The target is an AcrR family transcriptional regulator from Gordonia.

Target sequence: MIATLHPRPESETVTRPGEPLEVLLNRAVRAAPTVEVPVGDAAVFDAAMRVITEHGVRAVTMDHVAAESGVSRATLFRRFESKDHLLQGALTYEVTRFLDEMGRALNDLPTVSERVTEALMTCLRMSSHPLFSDGSDESNRTGLLRAITIGDPSPLELGHAFVAGRIAAAQASGELPPGDSDLQADVLIRVVLGYTLVPQSTIDITDDETLRAIAVSALVPILYPRSQ

Starting nanobody, numbered sequentially along the chain: DVQLVESGGGSVQAGGSLRLSCAASGRTDSIKFMAWFRQAPGKEREFVVAIDWSTRIASYADSVKGRFTISVDNAKDTVYLQMNSLKPEDTAVYYCAAIARSSTSPEGLAYWGLGTQVTVSS

Backbone model:
Amino acid sequence: MIATLHPRPESETVTRPGEPLEVLLNRAVRAAPTVEVPVGDAAVFDAAMRVITEHGVRAVTMDHVAAESGVSRATLFRRFESKDHLLQGALTYEVTRFLDEMGRALNDLPTVSERVTEALMTCLRMSSHPLFSDGSDESNRTGLLRAITIGDPSPLELGHAFVAGRIAAAQASGELPPGDSDLQADVLIRVVLGYTLVPQSTIDITDDETLRAIAVSALVPILYPRSQ
Amino acid sequence: DVQLVESGGGSVQAGGSLRLSCAASGRTDSIKFMAWFRQAPGKEREFVVAIDWSTRIASYADSVKGRFTISVDNAKDTVYLQMNSLKPEDTAVYYCAAIARSSTSPEGLAYWGLGTQVTVSS
């Protein structure tokens, strides 16, 4: 039933739905590199992400988050001021976790081969993220595509520069052989993104061993171009 | 060719701050990325941070994330590394590196500074 069947004053004639996933996610991707999540908020954000996945971002209510988190609705409003701020915080937190996992992969392993492989695994596993997996709402993947291509520079351009910079540094130090880091980054990103945006596959991309075979056998070799 | 000169190293107590500079000269229009590496006695050289010269996008090692900030001054062809909340394990020689590309070296060439010592005492 349409809740606003009666005419309203011009300043109040339009009821706008909550912000769509592409807007919230674009903002989250832009903010996450510089944001620190308060320790006390992580559990609420985890609950919010489960609720977002179950209901879809536009249908989430503060009552849903309260039930899932075990925190009263009044407390949630006091802590976050609005549903939109809470959902924005939750998505930003989720991106921060992805970046933290990437950071551990890129820095905490002894060999460059191990670091590259685990960084690729972090990216490839995004195809199994509850928001983007084959069973998820198709519009979420469209929202991701829009989220990473909007802006100047776009998050896609920012991600490319990040990956190319890490490849170039490894080439400078001798950990990787010489190569065109911009070209290498572009190809790697497009392949990884393809698995997230197009979940239909003849191979089981939900299987970690299969993803590791993709990373090791197909993607890592891009960083080791053949001599001649 | 690109020449790199680091400065700003020194000694500081734990919790203190230092700012390193790396001034680039020569064919600076060919620079694609700038980076900082460090090497502690008896350890292998390790990555600290890289920055894309044109987009200013930086990538930090986890051990320094949140404490170190890289920046670029285009007018001076200089990159800075602001190091806050320094720890004794940050003690090392810090090296600036530039990755430059040209039509004759499309895969790039790395140029290195001579390094500057940073000592963090407890």

All structures and binding outcomes described here come from a model, and none has been measured.

## Step 1: G108N

The swap G108N, in the nanobody's CDR3, is predicted to be helpful. Glycine makes no steady contact, whereas asparagine hydrogen-bonds to target S181, and nearby binder P106 now rests against target D180. The added amide probably helps anchor the loop. This design becomes the reference, the best so far, on which further swaps are built and judged.

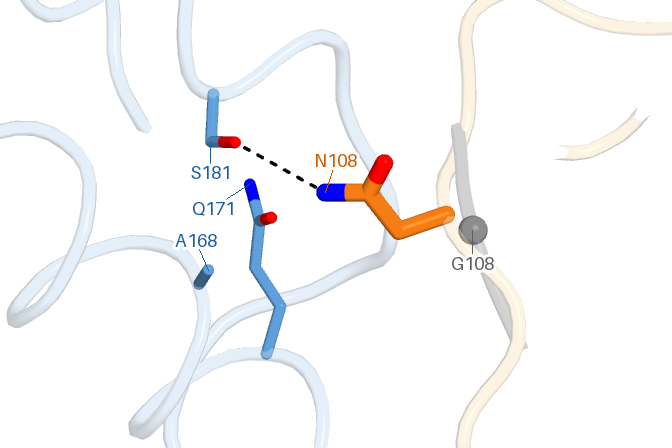
G108N is shown with the old side chain in gray, the new one in orange and target A168, Q171 and S181 in blue. The close-ups each come from a single predicted structure, whose polar contacts are dashed; the text goes by what most predictions agree on, which may be fewer bonds.

## Step 2: S59D/N108K

With S59D in CDR2 and N108K in CDR3, the nanobody is far less likely to bind, by the model. In the reference, S59 lies against target F162 and R166 and hydrogen-bonds to the arginine, while N108 bonds to target S181. The variant cannot be placed reliably. Either new charge could disrupt a hydrogen bond, but their effects cannot be separated.

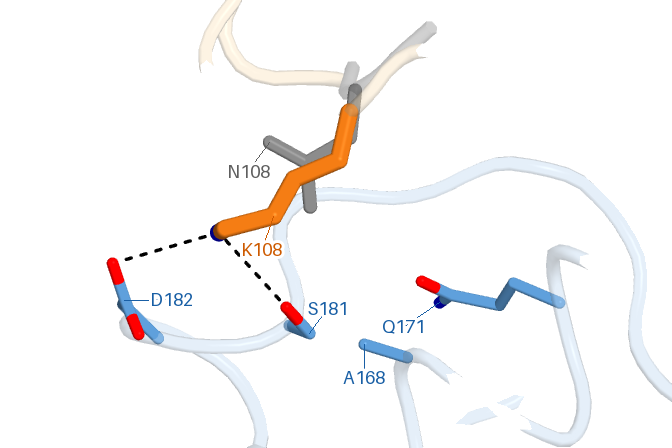
N108K is shown with target A168, Q171, S181 and D182.

## Step 3: K32L/N108Q

Pairing K32L in CDR1 with N108Q makes a much poorer predicted binder. No dependable pose emerges. Leucine cannot keep the salt bridge from binder K32 to target D182, and glutamine, one carbon longer than asparagine, may misalign the amide with target S181. Either swap could be responsible.

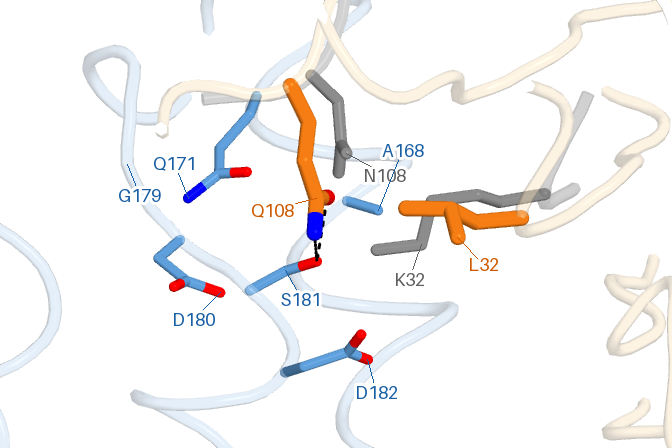
K32L/N108Q appears with target residues including D180, S181 and D182.

## Step 4: E107L

E107L, in CDR3, is predicted to be strongly deleterious. The glutamate lies against the target loop at P178 and G179, and with leucine the model finds no convincing arrangement. Glutamate forms no salt bridge here, but it may suit a partly exposed site better than a hydrophobic side chain does.

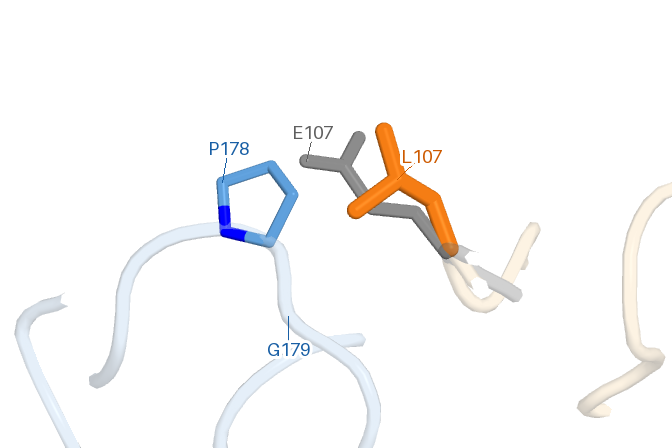
E107L is drawn beside target P178 and G179.

## Step 5: F33E

The modelled interaction gets much weaker with F33E in CDR1. Phenylalanine covers target A164, G165 and A168, a helical patch whose small residues leave room for a ring. The variant's placement is uncertain, plausibly because glutamate would have to shed water here with no opposite charge to compensate.

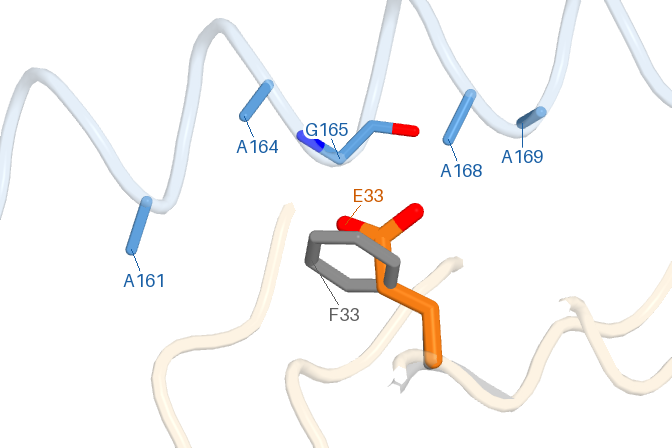
F33E is laid onto the earlier design's pose, near target A164, G165 and A168.

## Step 6: S59L

S59L, in CDR2, is predicted to be very harmful. Serine fits against target F162 and R166, while the leucine variant has no trustworthy pose. Leucine is larger and cannot make serine's hydrogen bond to that arginine, so both size and polarity may matter.

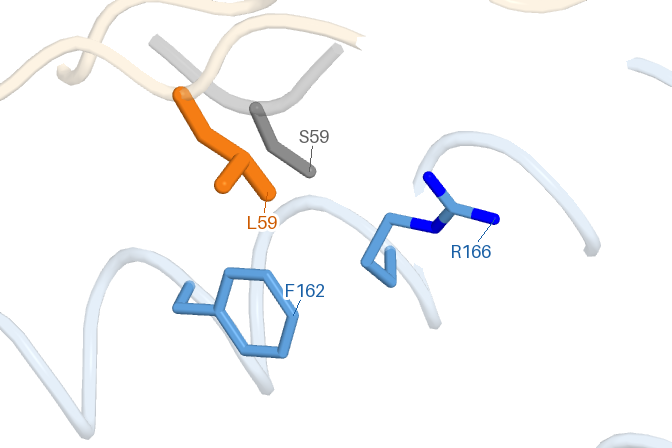
S59L is shown with target F162 and R166.

## Step 7: E107R

Reversing a CDR3 charge with E107R leaves the design far less likely to bind, by the model. Arginine still touches target P178 but loses glutamate's contact with target G179. So small a contact change does not fully explain so large a drop.

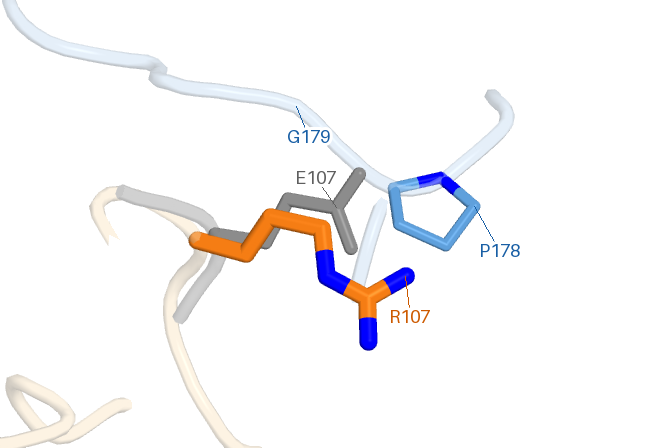
E107R appears beside target P178 and G179.

## Step 8: I99Y

A much poorer predicted binder results from I99Y in CDR3. Isoleucine sits against target A168 and A172, one helical turn apart, and the tyrosine variant cannot be positioned with confidence. Its long ring may not fit where the two proteins approach so closely.

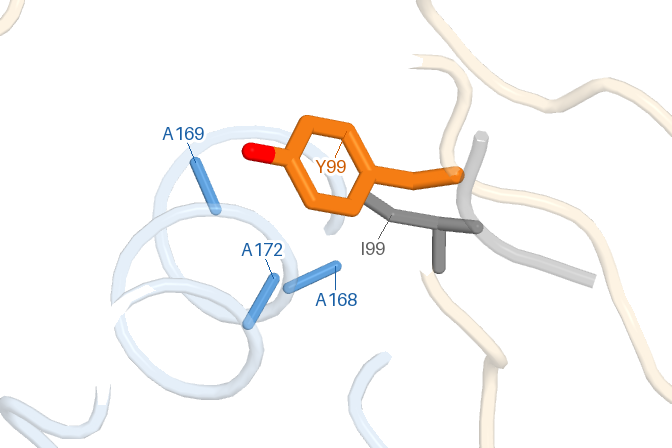
I99Y is drawn with target A168, A169 and A172.

## Step 9: F33L/I99L

F33L/I99L, spanning CDR1 and CDR3, is predicted to be highly deleterious. The original pair covers target A164, G165, A168 and A172, whereas the leucines yield no reliable complex. Both positions remain hydrophobic, which suggests that shape matters at one or both.

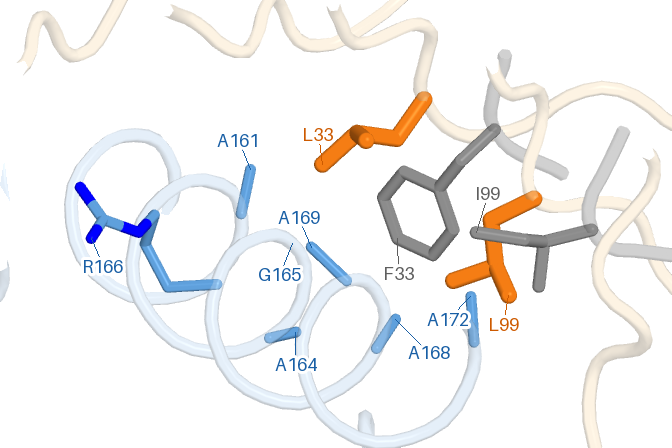
F33L/I99L is shown with target residues including A164, G165, A168 and A172.

## Step 10: I57V

With I57V in CDR2, the modelled interaction gets stronger. Isoleucine contacts target L158 and A161. Valine, although one carbon smaller, keeps both and adds target F162, perhaps because the loop can settle closer to the helix. The reference now carries I57V/G108N.

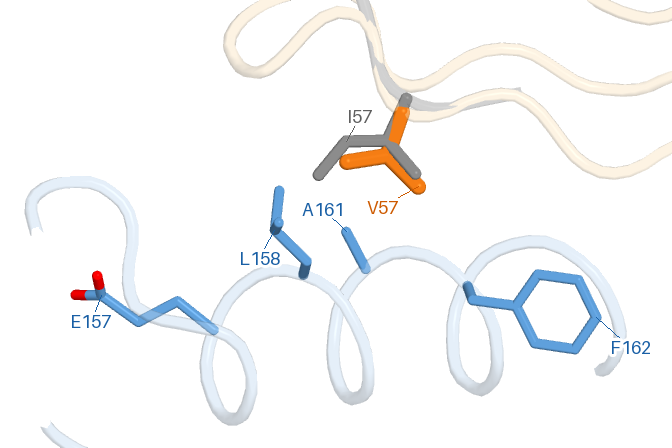
I57V appears with target E157, L158, A161 and F162.

## Step 11: D52H/E107R

Combining D52H in CDR2 with E107R in CDR3 is predicted to be harmful. Histidine touches target A161 as aspartate does, and arginine retains glutamate's contacts with target P178 and G179. The unchanged partners leave the decline unexplained, and neither swap is kept.

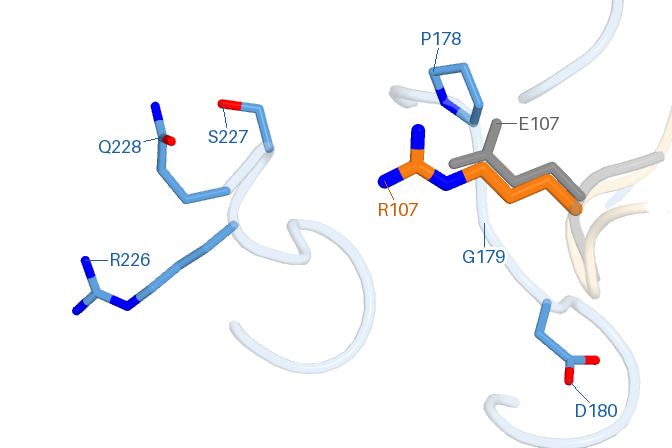
E107R is drawn with target residues including P178, G179 and D180.

## Step 12: E107R

On its own in the current reference, E107R makes the modelled interaction much weaker. Glutamate's fit against target P178 and G179 gives way to an uncertain pose. The loss is larger than in step 11, suggesting that arginine causes the harm there and D52H partly offsets it.

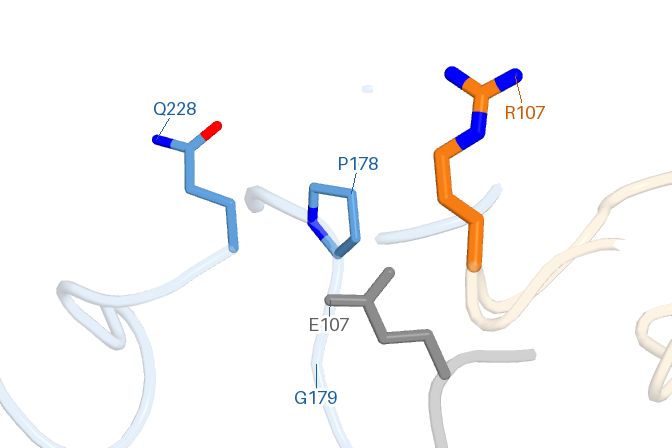
E107R is laid onto the earlier design's pose, with target P178, G179 and Q228.

## Step 13: V57W/A58V

The adjacent CDR2 swaps V57W/A58V give a far poorer predicted binder. Tryptophan meets the same target residues as the valine it replaces: L158, A161 and F162. Binder A58 only grazes target F162, and V58 makes no lasting contact. The added bulk gains no partners and may crowd the loop, though neither swap is tested alone.

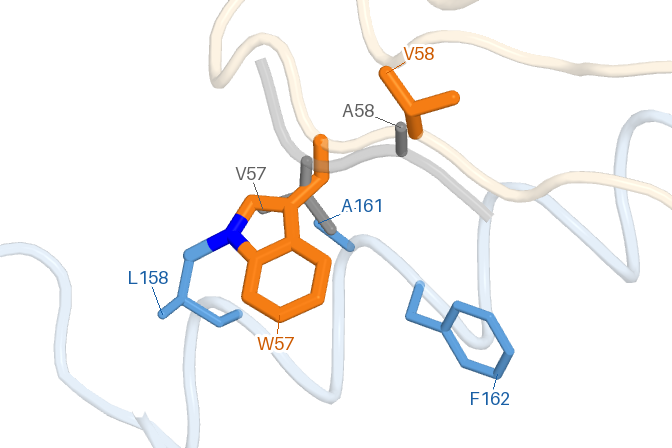
V57W/A58V is shown with target L158, A161 and F162.

## Step 14: N108L

By the model, N108L in CDR3 makes the nanobody much less likely to bind. Leucine is close to asparagine in size but cannot hydrogen-bond to target S181, and no credible pose is found. Together with step 1, this points to the polar amide as the useful feature.

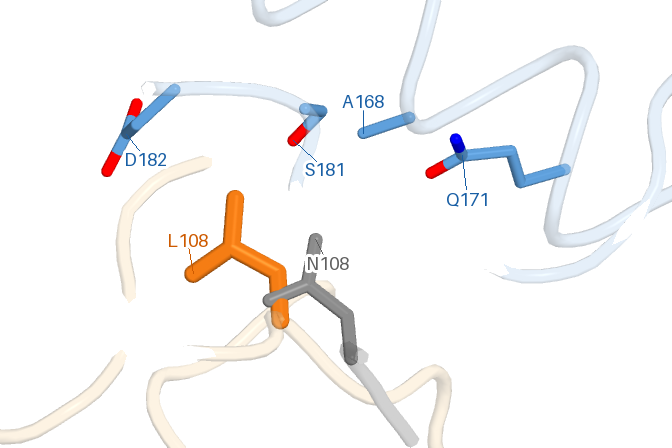
N108L appears with target A168, Q171, S181 and D182.

## Step 15: D52H/T55Y

The CDR2 pair D52H/T55Y is predicted to be beneficial. Binder position 52 keeps its contact with target A161. Threonine merely brushes that alanine, whereas tyrosine spreads across target P153, L158 and A161, a nonpolar surface suited to a ring. That wider coverage may contribute, but the gain belongs to the pair, and both swaps enter the reference.

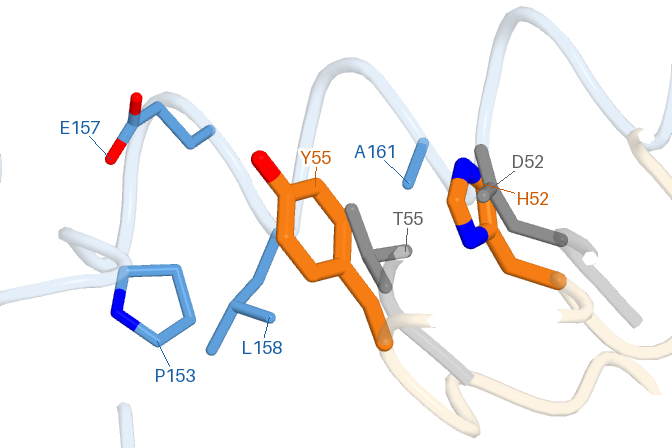
D52H/T55Y is drawn with target P153, E157, L158 and A161.

## Step 16: Y55S

The modelled interaction gets weaker with Y55S in CDR2. Serine loses tyrosine's contacts with target P153 and L158 and scarcely reaches target A161. Because binder H52 stays in place, this supports a contribution from the tyrosine itself, which the reference retains.

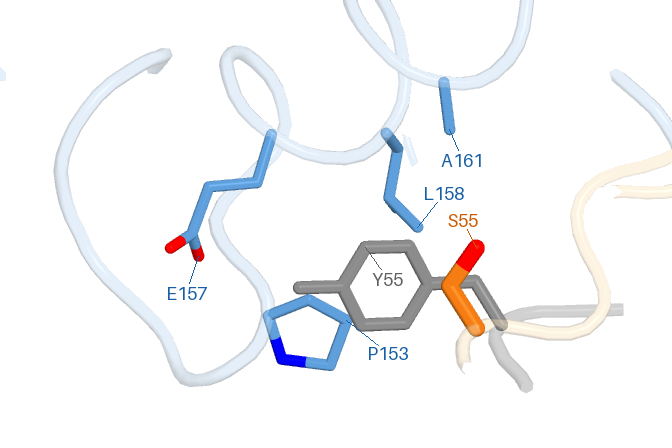
Y55S is shown with target P153, E157, L158 and A161.

## The resulting design

The best design carries D52H/T55Y/I57V/G108N. It is a far better predicted binder than the starting nanobody, and its interface is modelled with confidence.

Final sequence: DVQLVESGGGSVQAGGSLRLSCAASGRTDSIKFMAWFRQAPGKEREFVVAIHWSYRVASYADSVKGRFTISVDNAKDTVYLQMNSLKPEDTAVYYCAAIARSSTSPENLAYWGLGTQVTVSS

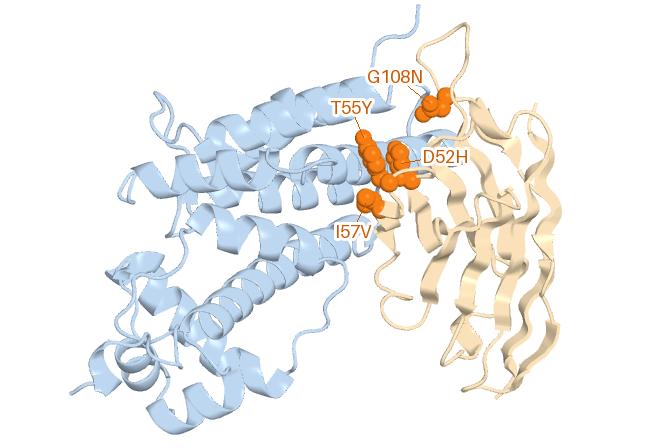
The whole final complex shows the target in pale blue, the binder in pale orange and the side chains that differ from the start as orange spheres.

## What this target wants

The predictions favor closely fitted hydrophobic side chains along the target helix from L158 to S173. On the binder, that means a ring at F33, a branched aliphatic chain at I99, a compact V57, and an aromatic Y55 that also reaches target P153. Binder H52 is accommodated beside target A161, though its own benefit is less certain. Binder F37, F47, A110 and W112 also contact this helix but remain untested.

Around that core, the model favors specific polar residues: binder N108 bonding to target S181, a small S59 bonding to target R166, and E107 lying against target P178 and G179. The salt bridge from binder K32 to target D182 also looks worth keeping, although it is only changed as part of a pair.

The predictions argue against a negative charge at binder position 33, tyrosine at 99, leucine at 59 or 108, and leucine or arginine at 107. They also disfavor enlarging 57 and 58 together or putting leucine at both 33 and 99. Extra bulk appears useful where it reaches uncovered target surface, as at position 55.